# Side-chain swaps in a minibinder for THEM4

The target was the acyl-coenzyme A thioesterase THEM4 from the Terrabacteria group.

Target sequence: MTSEAAAAAGAAIETPEGRFEFAPHNCFACGTLNAGGLGLTLHVEPGRSWTELALDRRFEGWDGIVHGGILCTILDEVMAWALVGGDDWGVTARMNVDFRRPVEVGAPIRAEGWITRSRRRVVDTAGRIIDPATGTELASATGVFVAVDPARKQDLRARYAYRPADPAEPADGSVR

Starting binder: GRTVYTMRAYVVNNTLVADLIADNGLIVLRFVKDPDPDDPDRPPTRAEFRRFRRLARRQFARMGFPIR

Here is the predicted structure of the unmutated complex.
Amino acid sequence: MTSEAAAAAGAAIETPEGRFEFAPHNCFACGTLNAGGLGLTLHVEPGRSWTELALDRRFEGWDGIVHGGILCTILDEVMAWALVGGDDWGVTARMNVDFRRPVEVGAPIRAEGWITRSRRRVVDTAGRIIDPATGTELASATGVFVAVDPARKQDLRARYAYRPADPAEPADGSVR
Amino acid sequence: GRTVYTMRAYVVNNTLVADLIADNGLIVLRFVKDPDPDDPDRPPTRAEFRRFRRLARRQFARMGFPIR
């Protein structure tokens, strides 16, 4: 028997009022179907997002140090999820990253993303990775996101929907 | 044209759940509110369930999924 409950755990987006849950998917950053992925659990508030984690040696670059590209993926993800509440799904058009200090494998980190400016279909964002114990900034980023058109949004939505074979309904049904 | 969504709300294990359903019947997204951590075995009241439905509708709209 497959563990469908375990597969759903990493697809949640936390908000102050509750959480959104997506069908399991292959996103490298937050998808629960991607065994090689980061498995991020994102927390989202209006105009900002964050996640906390420690990266194991699967994500090592130089000996004992997390690969800079992995940090870019995390920053891209938190900046993208800061857009929650907009009408459109945004794609990364541009990202700039400053690497300030090495991130050690196994060290706890906090990544944060937020909107800095919103203009029609273009959203400017910023992000950072910090040592949560000291507040020291380990990396920082800026990002530009562009909304996808309605036809592409529809196509992406269909790809991330629960499929008919997924156990989408609770076993005990609805309360009357 | 615009996609029309519907919402189905229910309770499972004292957890409030709302499914966002597209016009093809697929569940696109789910919004969940856990039970009160100080009293996790108490079932939601009818008033709490009604408030949750309004909350979930607002939260889906904020994500770009207005409910019919």
């Amino acid at each position: 028997m497959t563990s469908e409950a375990a597969a759903a755990a990493g697809a949640a987006i936390e908000t102050p009022e509750g959480r959104f849950e997506f069908a399991p998917h292959n996103c490298f950053a937050c998808g629960t179907l991607n065994a090689g992925g980061l498995g991020l659990t994102l927390h989202v508030e209006p105009g900002r997002s964050w996640t906390e984690l420690a990266l194991d040696r699967r994500f090592e670059g130089w000996d004992g140090i997390v690969h800079g590209g992995i940090l870019c993926t995390i920053l891209d993800e938190v900046m993208a999820w800061a857009l929650v509440g907009g009408d459109d799904w945004g794609v990364t058009a541009r990202m700039n990253v400053d690497f300030r200090r090495p991130v050690e494998v196994g060290a706890p980190i906090r990544a944060e993303g937020w909107i800095t400016r919103s203009r029609r279909r273009v959203v400017d964002t910023a992000g950072r990775i910090i040592d949560p114990a000291t507040g020291t900034e380990l990396a920082s980023a800026t990002g530009v996101f562009v909304a996808v058109d309605p036809a592409r949004k529809q196509d992406l939505r269909a790809r991330y929907a629960y499929r008919p074979a997924d156990p989408a309904e609770p076993a005990d049904g609805s309360v009357r | 044209g615009r996609t029309v969504y519907t919402m189905r709300a229910y309770v499972v294990n004292n957890t409030l759940v709302a499914d966002l359903i597209a016009d093809n019947g697929l569940i696109v997204l789910r919004f969940v509110k856990d039970p009160d951590p100080d009293d996790p075995d108490r079932p939601p009241t009818r008033a709490e369930f009604r408030r949750f439905r309004r909350l979930a509708r607002r939260q889906f709209a904020r994500m770009g999924f207005p409910i019919r």

All structures and changes in binding described here were predicted by computation; none was measured.

## Candidate 1

The swap F65Y added a hydroxyl to a loop residue of the starting binder, whose position on the target was too uncertain to assign contacts. It was predicted to be roughly neutral. The candidate's position was also uncertain, and the starting design remained the parent, the best design so far.

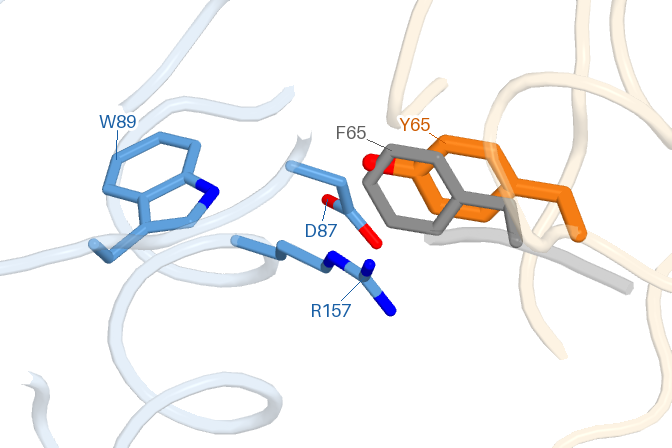
F65Y near target Asp87, Trp89 and Arg157, with the old side chain gray, the new one orange and target residues blue. Dashes in these pictures mark polar contacts in a single prediction; the description keeps to bonds found in a majority of the models.

## Candidate 2

Y5R replaced a loop tyrosine, whose partners were likewise unknown, with positively charged arginine. The candidate scored below the parent and was dropped. Without a reliable placement of either design, contacts could not explain the difference.

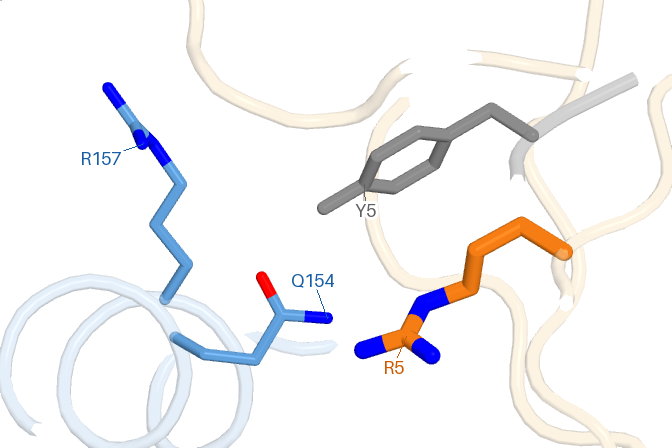
Y5R near target Gln154 and Arg157.

## Candidate 3

D39E altered a binder loop, while Q59A and M63L altered the helix; none of the old residues had established contacts. Together they were predicted to improve binding, and this candidate became the parent.

The binder now had a well-defined position. Its Ala59 lay against target Glu17 and Phe20, its Leu63 met target Phe20, Val44 and Val84, and its Glu39 made no lasting contact. The nonpolar helix residues probably suited the surface around target Phe20, although no swap was tested alone.

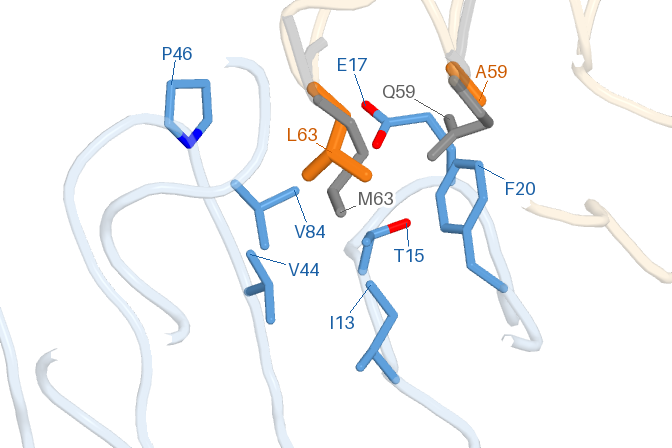
M63L and Q59A near target Glu17, Phe20, Val44 and Val84, with the old binder superimposed on the new pose.

## Candidate 4

R30I changed a residue in the binder's third strand that shared a backbone hydrogen bond with target Glu21 and rested on target Tyr162. This single swap was predicted to impair binding severely and was discarded.

No dependable placement remained. Isoleucine can form the same backbone bond, so the loss more likely arose from the side chain, perhaps because arginine's long, flat-tipped shape fitted the tyrosine ring better.

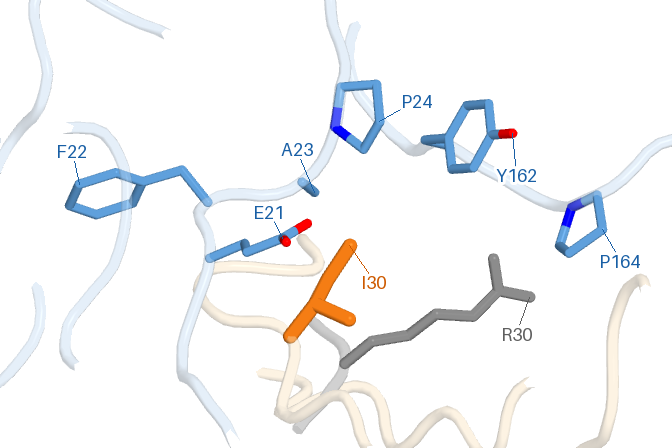
R30I near target Glu21, Phe22 and Tyr162.

## Candidate 5

This candidate combined V32T, L63R and F65Y. Binder Val32 had paired with the backbone of target Arg19 and touched both Arg19 and Glu21. Binder Leu63 had met target Phe20, Val44 and Val84, and binder Phe65 had touched target Val84 and Gly85.

By the score, the candidate was far inferior to the parent, which was kept. The new complex could not be modelled reliably. Putting a charge at position 63, among nonpolar partners, was a plausible cause, though not an isolated one.

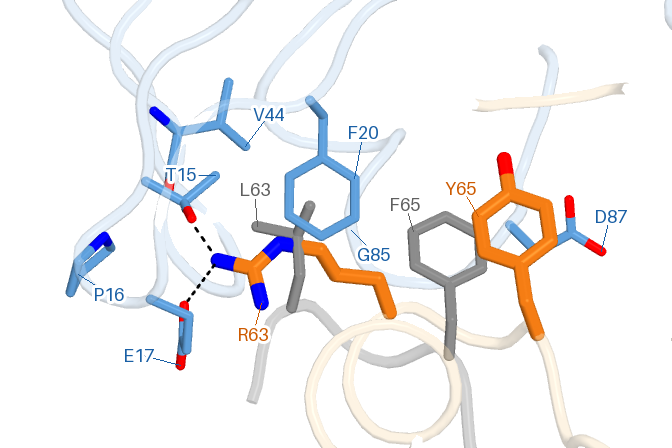
L63R and F65Y near target Phe20, Val44, Gly85 and Asp87.

## Candidate 6

V32T was next joined by D34Y and P44L. In the parent, Val32 lay along target Arg19 and Glu21, Asp34 formed a salt bridge with that arginine, and Pro44 had no regular partner. The set was predicted to be strongly deleterious and was not retained.

The binder's position became uncertain. Two swaps bore on target Arg19, one removing a complementary charge and the other making a packing side chain more polar; either could have contributed.

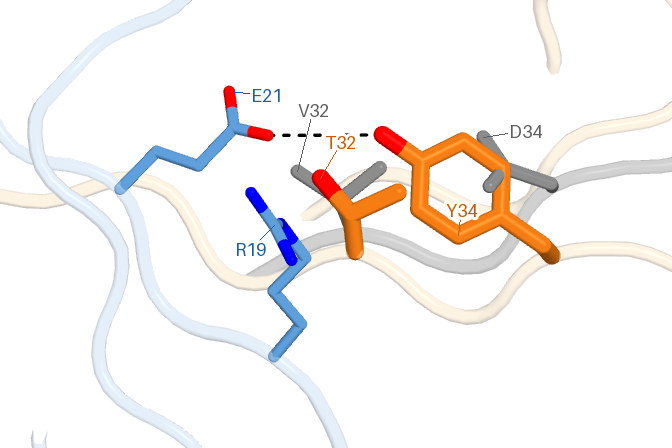
V32T and D34Y near target Arg19 and Glu21.

## Candidate 7

N14T, F31W and L63K were made together. Binder Asn14 had no steady partner, but Phe31 covered the target from Glu17 to Phe20, and Leu63 sat on the nonpolar patch around target Phe20. The candidate scored far below the parent and was set aside.

It had no trustworthy placement. The larger tryptophan may have crowded the target strand, while lysine would be costly to shield from water.

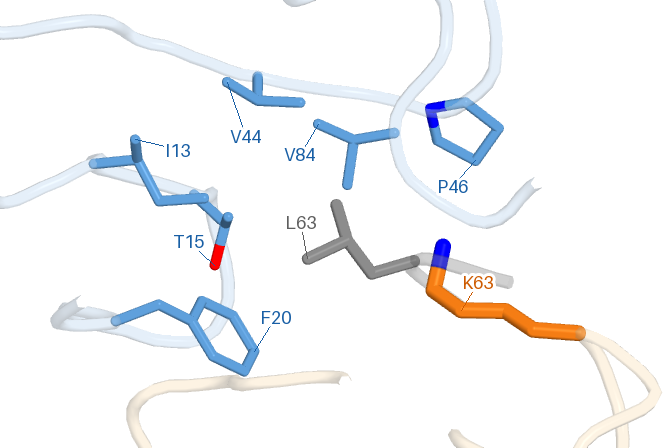
L63K superimposed on the parent's pose, near target Phe20, Val44 and Val84.

## Candidate 8

V32T and P43V accompanied L63M, which restored the starting methionine. Binder Val32 had contacted target Arg19 and Glu21, Leu63 had occupied the nonpolar patch, and Pro43 had no persistent contact. The swaps were predicted to destabilize the complex greatly, so the parent stood.

The binding position was again unresolved. A preference for leucine over flexible methionine would agree with candidate 3, but V32T had also appeared in two other large losses.

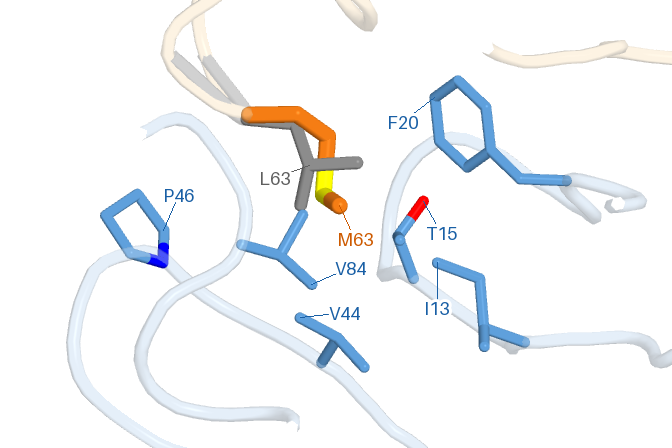
L63M superimposed on the parent's pose, near target Phe20, Val44 and Val84.

## Candidate 9

The swaps were T3I, L20A and F65Y. Binder Thr3 had made a backbone hydrogen bond to target Asp87, binder Leu20 had no stable contact, and binder Phe65 had rested on target Val84 and Gly85. The combination was predicted to be beneficial and became the parent.

The binder shifted. Its Ile3 now touched Gln154 in a target helix, and its Tyr65 lay against and hydrogen-bonded to Arg157 in that helix. The backbone of binder Gly64 also bonded to this arginine, which lost its salt bridge with binder Asp23 and its contact with binder Leu26. Binder Ala59 left target Glu17, and binder Ala20 had no steady partner. Tyrosine's ring and hydroxyl both suit arginine, but its neutral showing in candidate 1 suggested that any benefit depended on the surrounding sequence.

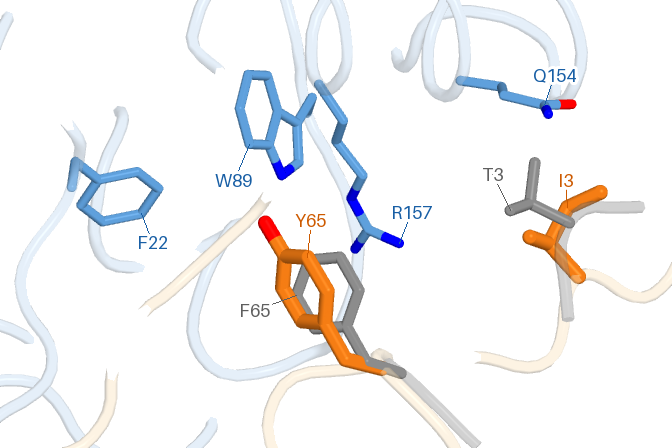
F65Y and T3I near target Trp89, Gln154 and Arg157, with the old binder superimposed on the new pose.

## Candidate 10

Y5I, F60N and L63M replaced binder Tyr5, which hydrogen-bonded to target Arg157, and two helix residues that touched target Phe20. Binding was predicted to be greatly impaired, and the swaps were dropped.

New contacts could not be assigned. Isoleucine lacks a hydroxyl, and small, polar asparagine is a poor substitute for a phenyl ring, so two parts of the interface may have suffered at once.

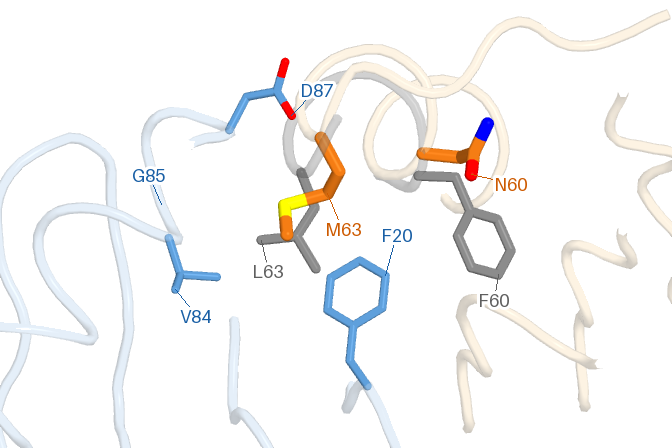
L63M and F60N superimposed on the parent's pose, near target Phe20 and Val84.

## Candidate 11

Y5R, D34N and L63F changed the binder's partners for target Arg157, Arg19 and Phe20, respectively. This candidate scored far below the parent and went no further.

In a shifted complex, binder Phe63 touched target Phe20 and Val84, and binder Arg8 reached target Ser174. However, binder Arg5 lay near the like charge of target Arg157, and neutral Asn34 no longer made the salt bridge. Added repulsion and lost attraction probably outweighed the new packing.

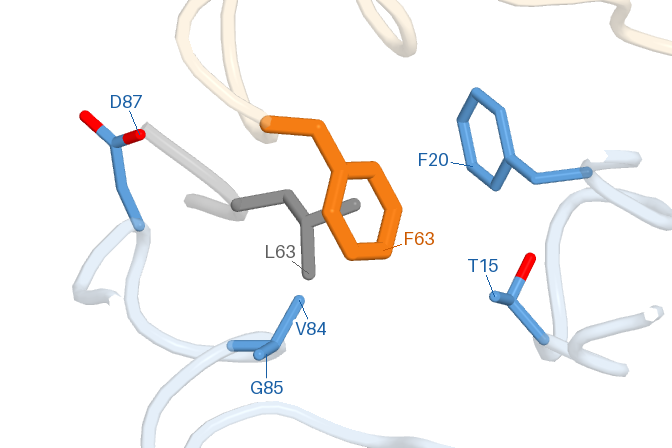
L63F near target Phe20, Val84 and Gly85.

## Candidate 12

F31S alone replaced the binder ring that spanned target Glu17, Gly18, Arg19 and Phe20. It was predicted to be highly deleterious, and phenylalanine was kept.

The binder lost its defined position. Glycine leaves room for a ring to lie close against the target backbone, and serine was probably too small and polar to cover that surface.

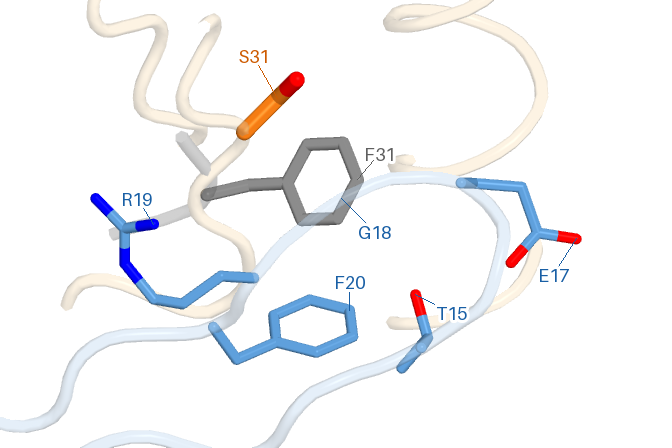
F31S superimposed on the parent's pose, near target Glu17, Gly18, Arg19 and Phe20.

## Candidate 13

F31M changed the same ring, alongside L55K and A59L in the helix. Binder Leu55 had touched target Glu17, and binder Ala59 had touched target Phe20. The result was much inferior by the score and was rejected.

The binder moved, and its Met31 reached only target Phe20. Its Lys55 touched target Glu17 and hydrogen-bonded to that residue's backbone, while its Leu59 met target Glu17 and Phe20. These additions apparently could not offset the lost ring, or the bulkier leucine may have displaced the helix.

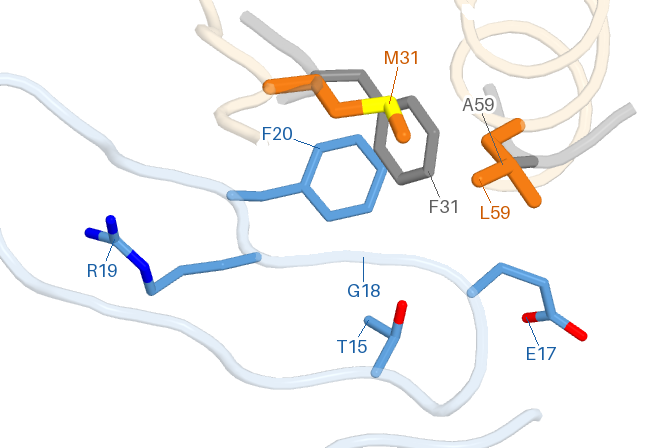
F31M and A59L near target Glu17, Gly18, Arg19 and Phe20.

## Candidate 14

L26S, L29H and R62N altered three interface residues. Binder Leu26 had touched target Ala161 and Pro164, binder Leu29 had met target Phe20 and Phe22, and binder Arg62 had formed a salt bridge with target Glu17. The trio was predicted to destabilize the complex severely, leaving the parent unchanged.

No reliable arrangement emerged. Two nonpolar side chains had become polar and a complementary charge had gone, but their costs could not be separated.

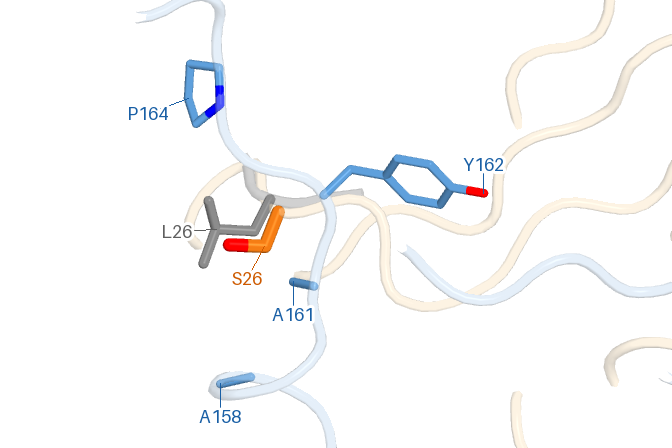
L26S superimposed on the parent's pose, near target Ala161, Tyr162 and Pro164.

## Candidate 15

V4T, V17R and A47D placed polar or charged groups at binder positions with no consistent target contact. The candidate scored above the parent and replaced it.

The new residues also lacked steady contacts, although binder Ala59 and Arg62 gained packing against target Glu17. An indirect adjustment of the helix was possible, but the contacts did not identify a responsible swap.

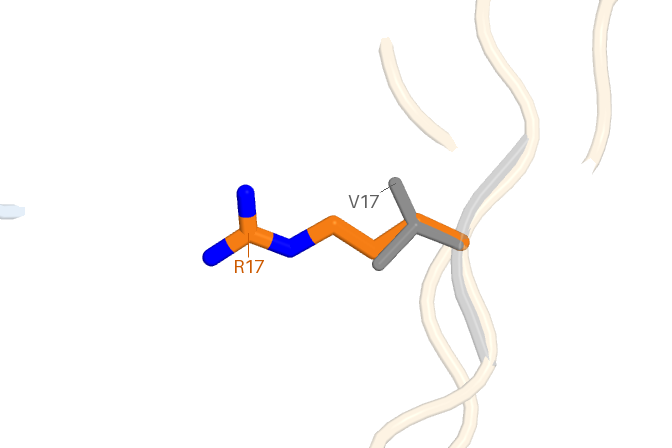
V17R with the old binder superimposed on the new pose and no target residue near enough to draw.

## Candidate 16

V11L lengthened a residue in the binder's first strand that had touched Val175 and Arg176 at the end of the target chain. The swap was predicted to stabilize the complex and was carried forward.

Binder Leu11 kept no regular target contact, so the interface offered no explanation. Better packing within the binder was one possibility.

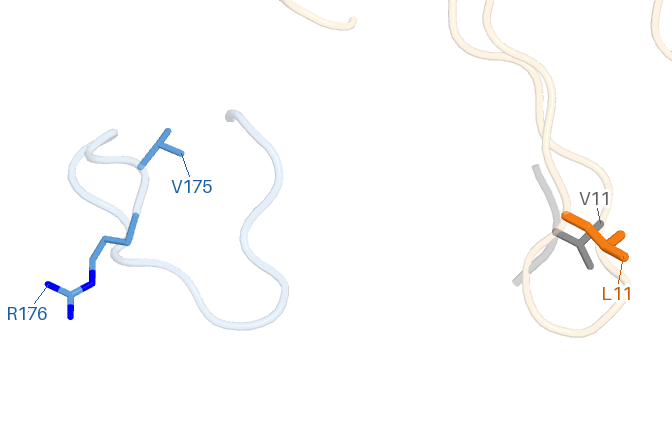
V11L near target Val175 and Arg176.

## Candidate 17

Y5R was combined with L26V and I27V. Binder Tyr5 had hydrogen-bonded to target Gln154 and Arg157, binder Leu26 had touched target Ala161, and binder Ile27 had held target Tyr162 through packing and a backbone bond. The candidate scored far below the parent and was discarded.

Both valines preserved those contacts; binder Val27 added target Pro164, and binder Arg30 gained a hydrogen bond to target Tyr162. Binder Arg5, however, only grazed target Gln154, and binder Phe31, Val32 and Leu55 each lost some packing. Losing the tyrosine's bonds was the likeliest cause, consistent with Y5R alone in candidate 2.

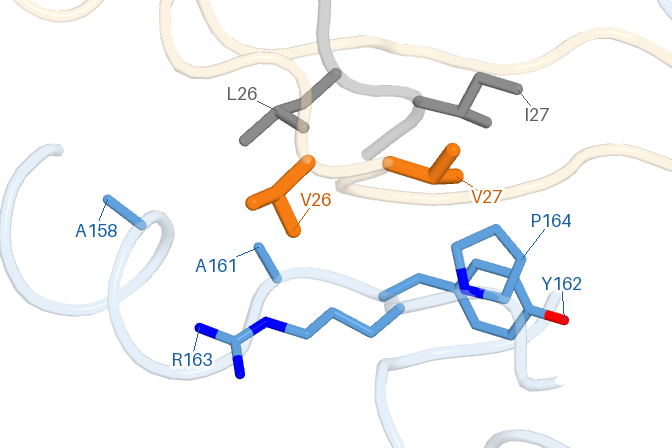
I27V and L26V near target Ala161, Tyr162 and Pro164.

## Candidate 18

Y65F removed the hydroxyl from the binder residue that lay against target Arg157 and hydrogen-bonded to it. The swap was predicted to impair binding greatly, and the parent was retained.

The binder could no longer be placed with confidence. This comparison isolated the hydroxyl and suggested that its bond to the arginine helped anchor this version of the binder.

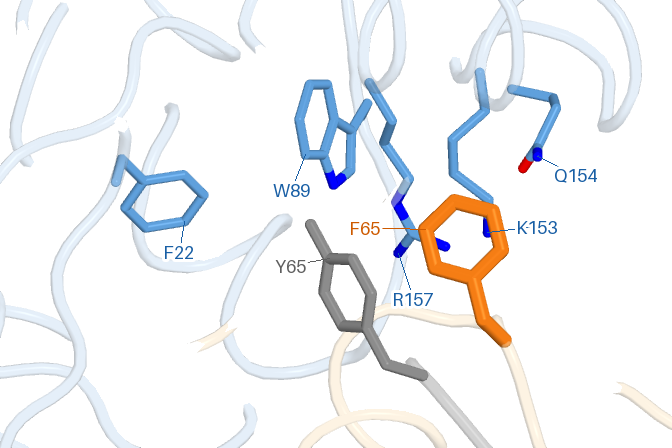
Y65F superimposed on the parent's pose, near target Trp89, Gln154 and Arg157.

## The final design and the target's preferences

Candidate 16 was the best overall, far superior to the start by the score and with a confidently predicted interface. It carried T3I, V4T, V11L, V17R, L20A, D39E, A47D, Q59A, M63L and F65Y.

Final binder: GRITYTMRAYLVNNTLRADAIADNGLIVLRFVKDPDPDEPDRPPTRDEFRRFRRLARRAFARLGYPIR

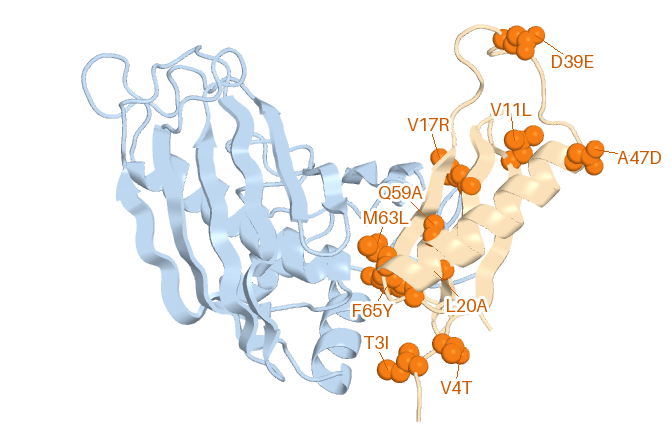
The final complex, with the target pale blue, the binder pale orange and side chains that differ from the start as orange spheres.

The predictions favored a binder strand whose positions 30 and 32 paired with the backbone of target Glu21 and Arg19. Single swaps supported arginine at 30, against target Tyr162, and phenylalanine at 31, across target Glu17 to Phe20. They also supported tyrosines at binder positions 5 and 65, which in the final model hydrogen-bonded to target Arg157, with Tyr5 also reaching target Gln154.

Combined swaps and modelled contacts gave less certain support to nonpolar residues around target Phe20: binder Leu29, Phe60, Leu63 and the small Ala59. The same held for aliphatic residues at binder positions 26 and 27, beside target Ala161 and Tyr162, and for salt bridges from binder Asp34 to target Arg19 and from binder Arg62 to target Glu17.

The predictions disfavored arginine at binder position 5, isoleucine at 30, serine at 31 and, once the interface had formed around it, loss of the hydroxyl at 65. A positive charge at 63, threonine at 32 and removal of either salt bridge appeared only in strongly deleterious combinations, which argued for avoiding them too.